Q: The target is an ABM domain-containing protein from Alphaproteobacteria: MSYPHIISLIGYFTIPAENASAFRKNCEKMVALRDKEPGHLASAYSFDDNGGAVSREDYVSADAIIEHMKIGAHVFESTKALVEITGVEVHGPRDELEKLRGTLEPMQPRFFVTEYGFRR

The starting antibody Fv, with heavy (H:) and light (L:) chains each numbered sequentially, is: VH: EVQLVQSGAEVKKPGASVKVSCKASGYTFPFSTVHWVRQAPGQGLEWIGGIKILFGLTKYRQKFQGRVTMTADTSTSTVYMELSSLRSEDTAVYYCARKINKPFSPSFKGRRFVWGQGTLVTVSS VL: DVQVTQSPSSLSASVGDRVTITCRSSQSLLLAKDKYRLSWYLHKPGKAPQLLIYEASTRASGVPDRFSGSGSGTDFTLTISSLQPEDFATYYCMQTLLITGTFGQGTKVEIK

This is the structural model for those sequences.
């Protein structure tokens, strides 16, 4: 077993200044959902000074991502109108990524098979 | 380098519908926003509506609400605008304009529009 | 809805003149730090609009340096420092936010 069995979802956002506060509130709502999602291991939203943001999310499995999409759907619906999504990436073991191709197709993600790394 | 190629000129009768296509090159298509703009003879540029291709999110200028539909086909990299219940006042050149963003980048840098060549729609009896 | 108003509606000028066109918005057009969601276009009959300036002040590729944009907040200016024969056209400001957009009514620059 060469790598952690972790699936990572990365989102790239461009946020108009007038929507920045609303987007940040939606980030708080997403993070608050963690108590309903034991398979959602980590979530972080990071911001630059120029209206950019990146989300980094780790999950135990593809099923945990699918569950998050169900539970967080209402927050995501309100977020769609606030920002431009400029990319989505999914990283992880090949067999887990294959489970996600249909489900994530509307987001047009890039898939990356994780081959090297560690987690403490 | 992104090109937008629109469908050819159309002649329609009042009451008909027209569907104009706008084909975009490039792998960034799903993350694009496309706007539709028209210019009637002797008039200025008029915004009709826009579509965020990811999820098909649309917004239309109120005067076109109920008569315009914008859709996207990711498999062909094509956006469509359909205008129904045509009137003579709808005679215009219709343009698509694509907002270009750098993919997989959280930056506003380099954001600009690229325009299609225009499609003349003539509505006459 | 965000409204943008251009001034003047038309003007007459000679080759070599300095031309100034203004665009005023009903709301701040701040997009991000020092970036404004305001563009300037040149439009001639029978051709697609040509982008001149985006983000209020950034000249598009291939656009001569006699064209410049300035302004912030709600007030923006396009300046043509020395008008050339090919510059007689109609000029538009445009604002966009995500999937919405608004054009000014245009400024026709004519030969005096």
């Amino acid at each position: 077993m060469s790598y952690p069995h972790i699936i990572s979802l990365i989102g790239y956002f461009t946020i108009p200044a007038e929507n920045a506060s609303a987007f940040r509130k939606n980030c708080e709502k997403m993070v608050a959902l963690r108590d309903k999602e034991p398979g959602h291991l980590a979530s972080a939203y990071s911001f630059d000074d120029n209206g950019g943001a990146v989300s980094r999310e780790d999950y135990v499995s593809a099923d945990a991502i699918i569950e998050h999409m169900k539970i967080g759907a209402h927050v995501f619906e309100s977020t769609k109108a606030l920002v431009e999504i400029t990319g989505v990436e999914v990283h992880g073991p090949r067999d887990e990524l294959e489970k996600l191709r249909g489900t994530l197709e509307p987001m047009q993600p890039r898939f990356f098979v994780t081959e090297y790394g560690f987690r403490r | 380098e992104v090109q937008l190629v629109q469908s050819g000129a159309e002649v329609k009768k009042p009451g008909a519908s027209v569907k104009v296509s706008c084909k975009a090159s490039g792998y960034t298509f799903p993350f694009s926003t496309v706007h539709w703009v028209r210019q009637a003879p002797g008039q200025g540029l008029e915004w009709i509506g826009g579509i965020k291709i990811l999820f098909g999110l649309t917004k239309y200028r109120q005067k076109f609400q109920g008569r315009v539909t914008m859709t996207a086909d990711t498999s062909t990299s094509t956006v469509y605008m359909e205008l129904s219940s045509l009137r003579s006042e709808d005679t215009a050149v219709y343009y698509c304009a694509r907002k270009i963003n750098k993919p997989f980048s959280p930056s506003f840098k380099g954001r600009r529009f690229v325009w299609g060549q225009g499609t003349l729609v003539t509505v006459s009896s | 809805d965000v409204q943008v108003t251009q001034s003047p509606s038309s003007l007459s000028a000679s080759v070599g003149d300095r031309v100034t066109i203004t665009c005023r918005s009903s709301q701040s057009l701040l997009l991000a730090k020092d970036k404004y969601r305001l563009s300037w276009y040149l439009h001639k009959p029978g051709k697609a609009p040509q982008l001149l300036i985006y983000e209020a002040s950034t000249r598009a590729s291939g656009v001569p340096d006699r064209f410049s944009g300035s302004g912030s907040g709600t007030d923006f200016t396009l300046t043509i420092s020395s008008l050339q024969p090919e510059d007689f056209a109609t000029y538009y400001c445009m604002q966009t936010l995500l999937i919405t957009g608004t054009f000014g009514q245009g400024t026709k620059v004519e030969i005096k």

A: All structures and binding effects here are computed predictions, not experimental measurements.

Q: What does L:L31Y do in CDR-L1?

A: It is computed to be unfavorable. The leucine rests against target P16, and its backbone hydrogen-bonds to that of target A17. Tyrosine may be too bulky for this close approach, though its position is uncertain. The starting design remains the reference.

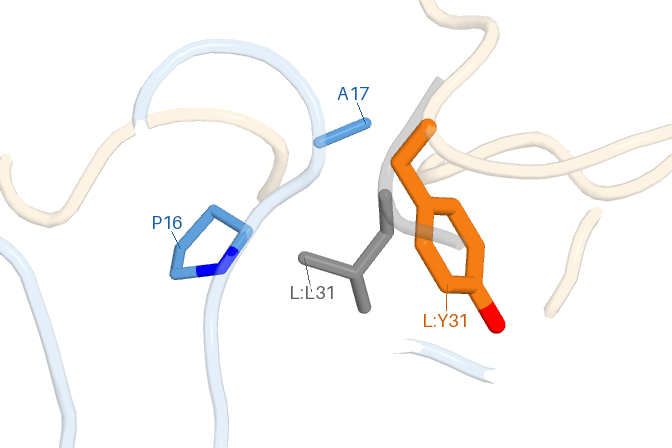
L:L31Y overlaid on the reference pose near target P16 and A17, with the old side chain gray, the new one orange and target residues blue. The close-ups each come from a single predicted structure, whose polar contacts are dashed; a bond that most other predictions lack is treated as absent in the text.

Q: And L:L98Q in CDR-L3?

A: The modelled interaction gets weaker. Leucine lies against target P16, L82, V83 and E84, a largely nonpolar patch. Glutamine cannot be placed reliably, but its polar amide is plausibly a poorer match.

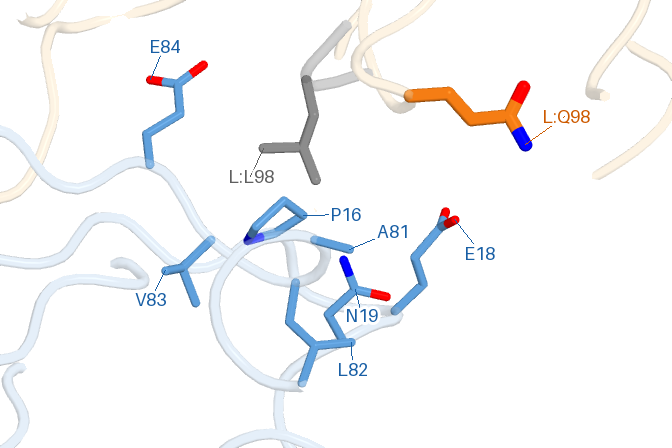
L:L98Q overlaid on the reference pose, with target P16, L82, V83 and E84.

Q: What about H:N101I in CDR-H3 together with L:L97Y in CDR-L3?

A: This candidate is strongly disfavored by the calculation. In the reference, H:N101 hydrogen-bonds to target E84, and L:L97 touches target P16 and E18. Isoleucine cannot make that side-chain bond, while tyrosine adds a ring and a hydroxyl. The new geometry is unclear, and this pair alone cannot show which mutation is responsible.

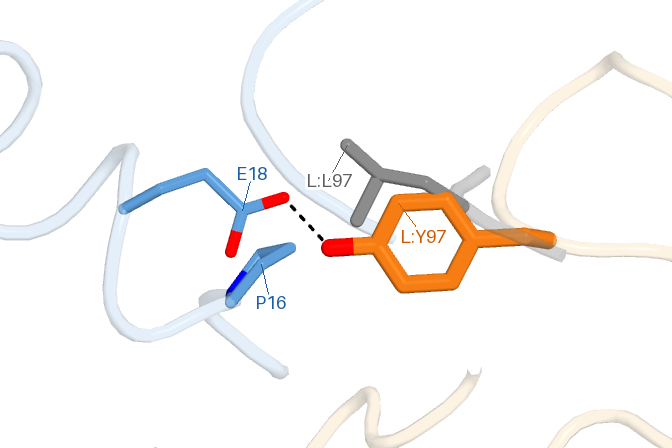
L:L97Y beside target P16 and E18.

Q: How does H:T33D fare in CDR-H1?

A: It is predicted to diminish binding sharply. Threonine only grazes target E84. Aspartate has no dependable placement, but a negative charge so near that glutamate would probably be repelled.

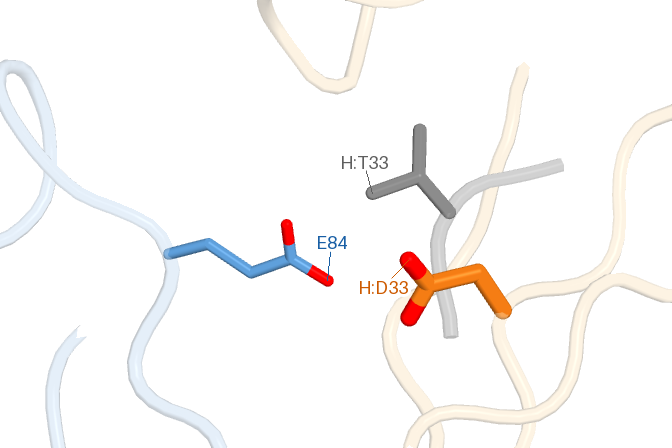
H:T33D beside target E84.

Q: Suppose H:L57F in CDR-H2 is combined with H:S105G in CDR-H3?

A: The modelled interaction gets much weaker. H:L57 leans on A81 in a target helix, and the H:S105 backbone hydrogen-bonds to target T86. Phenylalanine might crowd the helix, or glycine might loosen the antibody loop. The new contacts are unresolved, and the effects cannot be separated.

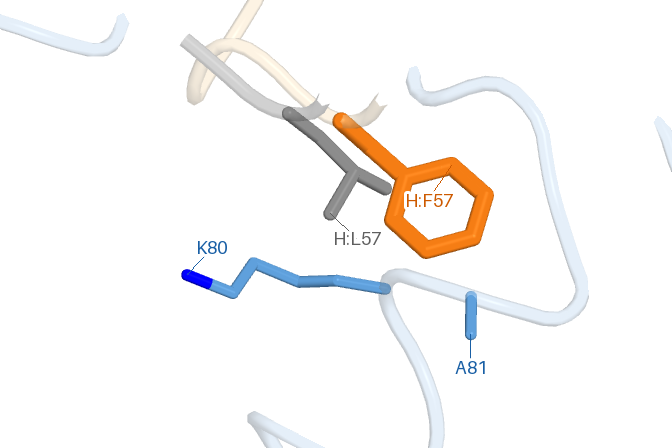
H:L57F near target K80 and A81.

Q: What happens with H:P103Q in CDR-H3?

A: The calculation strongly disfavors it. Proline merely brushes target T86, and glutamine's position is uncertain, so contacts do not explain the result. Proline's restricted backbone may help shape the loop.

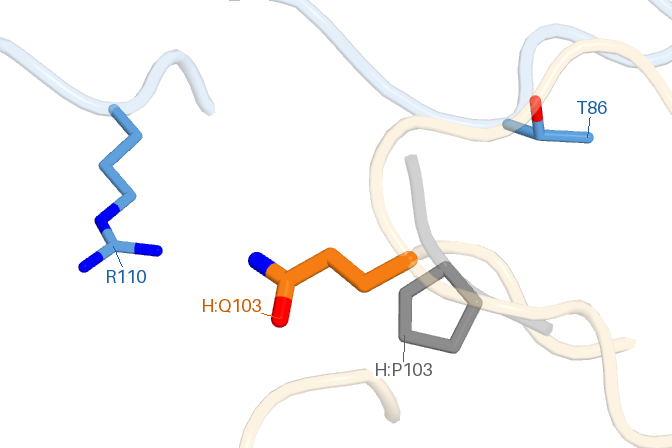
H:P103Q near target T86 and R110.

Q: And H:P30T in CDR-H1 with H:K52D in CDR-H2?

A: Together they are computed to be highly unfavorable. H:P30 touches target Q108, while H:K52 hydrogen-bonds to the backbone of target K80 and V83, around the end of a helix. Lysine suits exposed carbonyl oxygens, whereas aspartate is shorter and negative. That is a plausible cause, but neither replacement is placed reliably, and losing the proline could also matter.

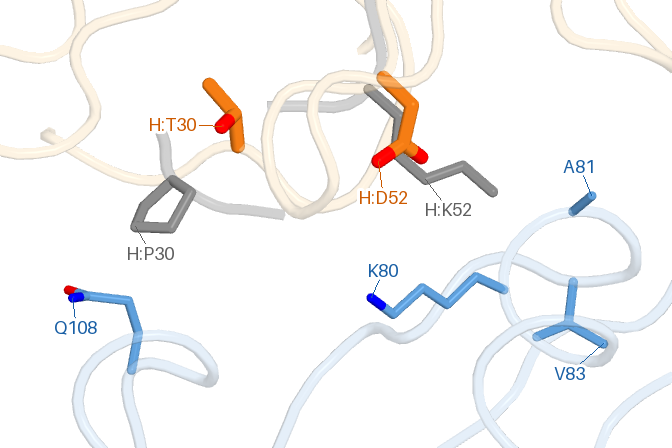
H:K52D and H:P30T overlaid on the reference pose, with target K80, A81, V83 and Q108.

Q: What does H:F104W do in CDR-H3?

A: It is predicted to diminish binding. Phenylalanine lies across the target's strands at Y12, G87, V88, E89 and R110, with a main-chain hydrogen bond to target T86. How tryptophan sits is unclear, but its larger ring may not fit while preserving that bond.

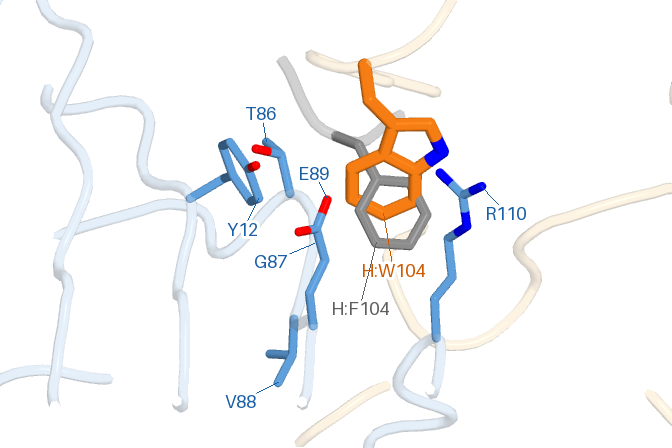
H:F104W among target Y12, T86, G87, V88, E89 and R110.

Q: How about H:N101I alone?

A: The modelled interaction gets stronger, and this candidate becomes the reference. The hydrogen bond to target E84 gives way to packing against target T86. Nearby, H:F29 reaches target T86, H:F31 shifts from target T86 and G87 to I85 and M107, and H:L54 leaves target I85. Nonpolar packing appears to be worth more here than the hydrogen bond. The result also points to L:L97Y as the liability in the earlier pair.

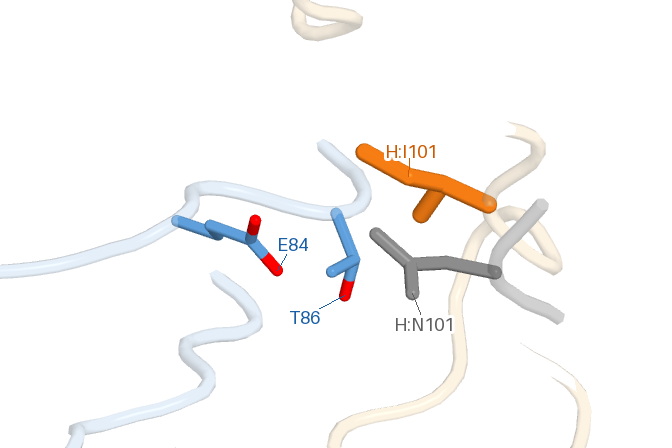
H:N101I beside target E84 and T86.

Q: What follows from H:F31S in CDR-H1?

A: Binding is predicted to diminish greatly. The reference's ring covers target I85 and M107, both hydrophobic. Serine's placement is uncertain, but it is probably too small and polar to substitute.

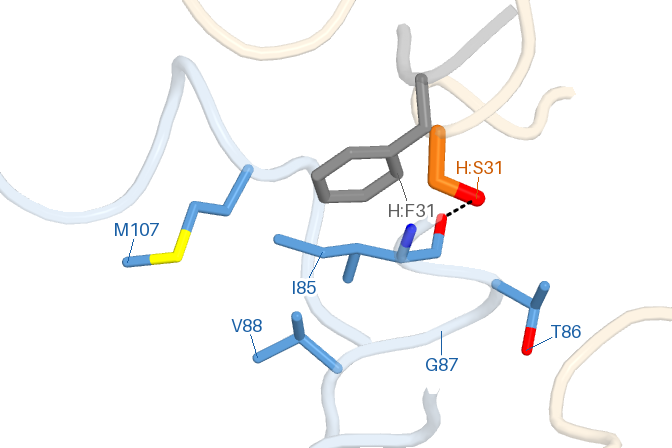
H:F31S with target I85, T86, G87, V88 and M107.

Q: And H:L57I with H:I101P?

A: That pairing is computed to be very unfavorable. H:L57 meets target A81 and H:I101 meets target T86, while their replacements have no trustworthy arrangement. Proline could distort CDR-H3, and isoleucine's branching near the backbone could alter the fit of CDR-H2. Either or both may be responsible.

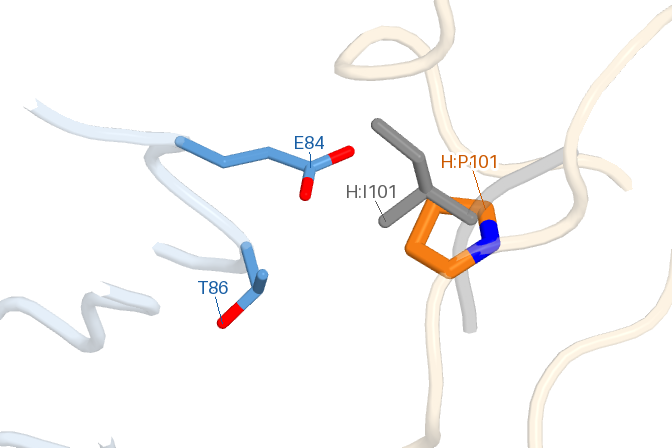
H:I101P beside target E84 and T86.

Q: What about H:F29T in CDR-H1 plus L:L97F?

A: The calculation strongly favors this candidate, so both mutations enter the reference. H:F29 touches target T86, whereas threonine has no persistent target contact. L:L97, which by now touches only target E18, becomes a ring spanning P16 and E18. H:F31 also regains target T86 and G87 while leaving M107, and H:L57 loses target A81. The light-chain ring may cover its patch better, and threonine may make room for H:F31, but the pair does not separate these effects.

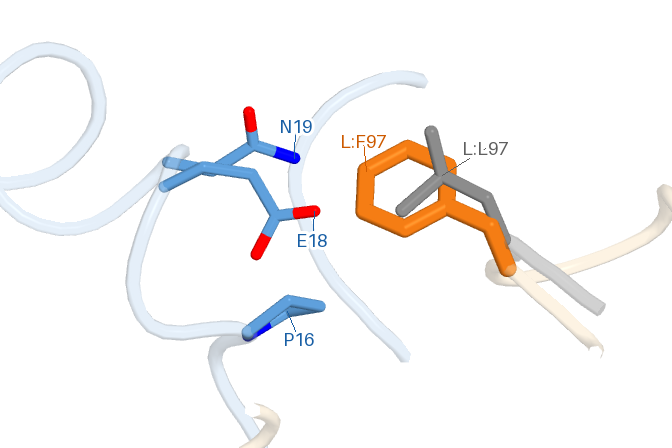
L:L97F near target P16, E18 and N19.

Q: What if H:T29F restores the phenylalanine while L:F97 stays?

A: The modelled interaction becomes far weaker, so H:T29 is retained. This isolates position 29 and shows that threonine matters in this background despite lacking steady target contact. The restored ring cannot be located reliably; it may compete with H:F31 for space near target T86.

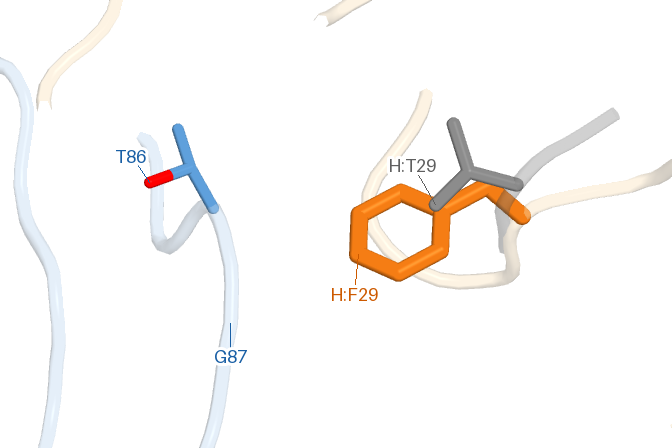
H:T29F near target T86 and G87.

Q: How does H:F108L in CDR-H3 fare alongside L:F97Y?

A: The pair is heavily disfavored by the calculation. H:F108 covers target T14, I15, P16 and G51, and L:F97 meets target P16 and E18. The new contacts are uncertain. Leucine may leave a gap, and tyrosine's hydroxyl may lack a partner. Both candidates containing L:Y97 fare badly, although neither tests it alone.

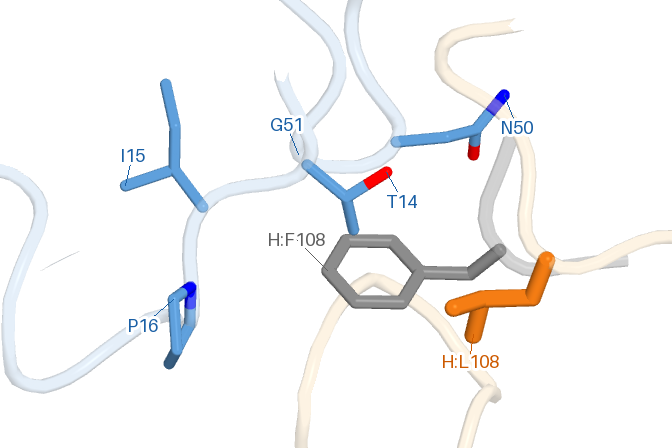
H:F108L among target T14, I15, P16, N50 and G51.

Q: And H:R111L in CDR-H3?

A: It is computed to be unfavorable. Arginine forms a salt bridge with target E84, and both touches and hydrogen-bonds to target T14. Leucine keeps no lasting target contact, and H:I101 also loses target T86. The site seems to need arginine's reach and charge.

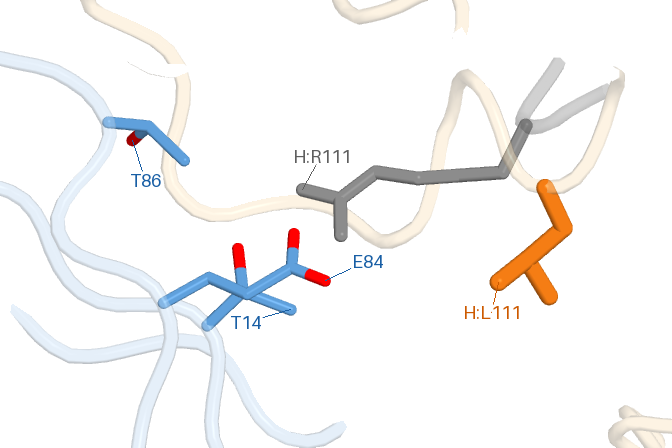
H:R111L near target T14, E84 and T86.

Q: What does H:P106T do in the same loop?

A: It is predicted to boost binding and joins the reference. Proline sits against target G52 and V54; threonine keeps G52 and trades V54 for Y12. A less constrained backbone may let it settle against that aromatic ring.

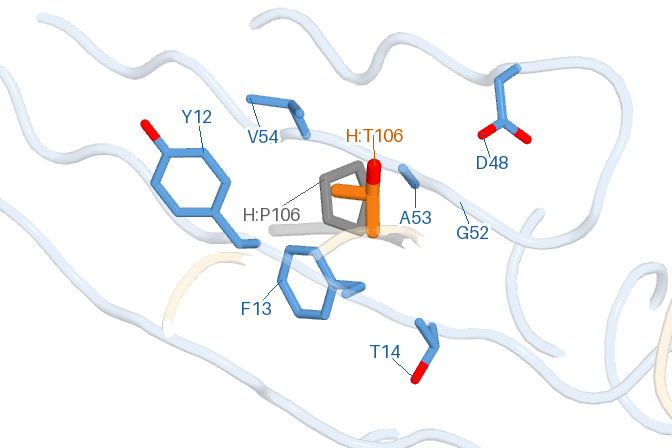
H:P106T with target Y12, G52, V54 and their neighbors.

Q: Which candidate comes out best overall?

A: The one carrying H:F29T, H:N101I, H:P106T and L:L97F. The calculation favors it strongly over the start, and its interface is confidently predicted. Its sequence is: VH: EVQLVQSGAEVKKPGASVKVSCKASGYTTPFSTVHWVRQAPGQGLEWIGGIKILFGLTKYRQKFQGRVTMTADTSTSTVYMELSSLRSEDTAVYYCARKIIKPFSTSFKGRRFVWGQGTLVTVSS VL: DVQVTQSPSSLSASVGDRVTITCRSSQSLLLAKDKYRLSWYLHKPGKAPQLLIYEASTRASGVPDRFSGSGSGTDFTLTISSLQPEDFATYYCMQTFLITGTFGQGTKVEIK

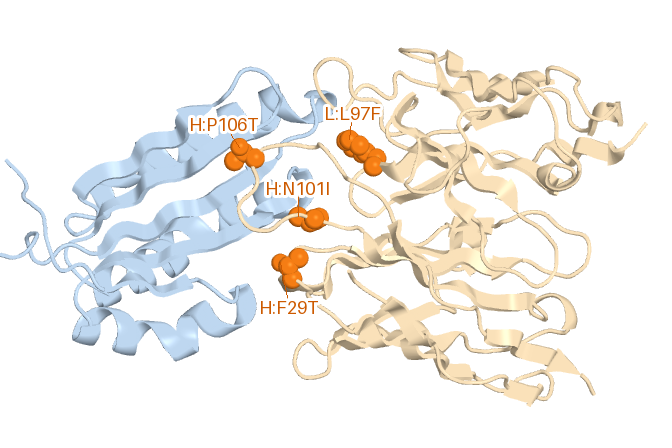
The final complex, with the target pale blue, the binder pale orange and side chains that differ from the start as orange spheres.

Q: What does this target want from a binder?

A: The predictions favor well-fitted nonpolar side chains on two surfaces. Around the target strand from I85 to V88, these are H:F31, H:I101 and H:F104. Around target P16, they are H:F108, L:L31, L:F97 and L:L98, though the evidence for H:F108 and L:F97 comes from contacts and paired mutations.

Positive side chains supply polar anchors in the model. H:R111 and the unvaried H:K99 pair with target E84, while H:K52 reaches the backbone of target K80 and V83. Threonine is preferred over phenylalanine at H:29 and over proline at H:106, whereas proline is preferred over glutamine at H:103, so loop rigidity needs judging position by position.

The predictions argue against an acidic residue near target E84, larger rings at L:31 or H:104, polar replacements at H:31 or L:98, loss of the arginine at H:111, and probably tyrosine at L:97.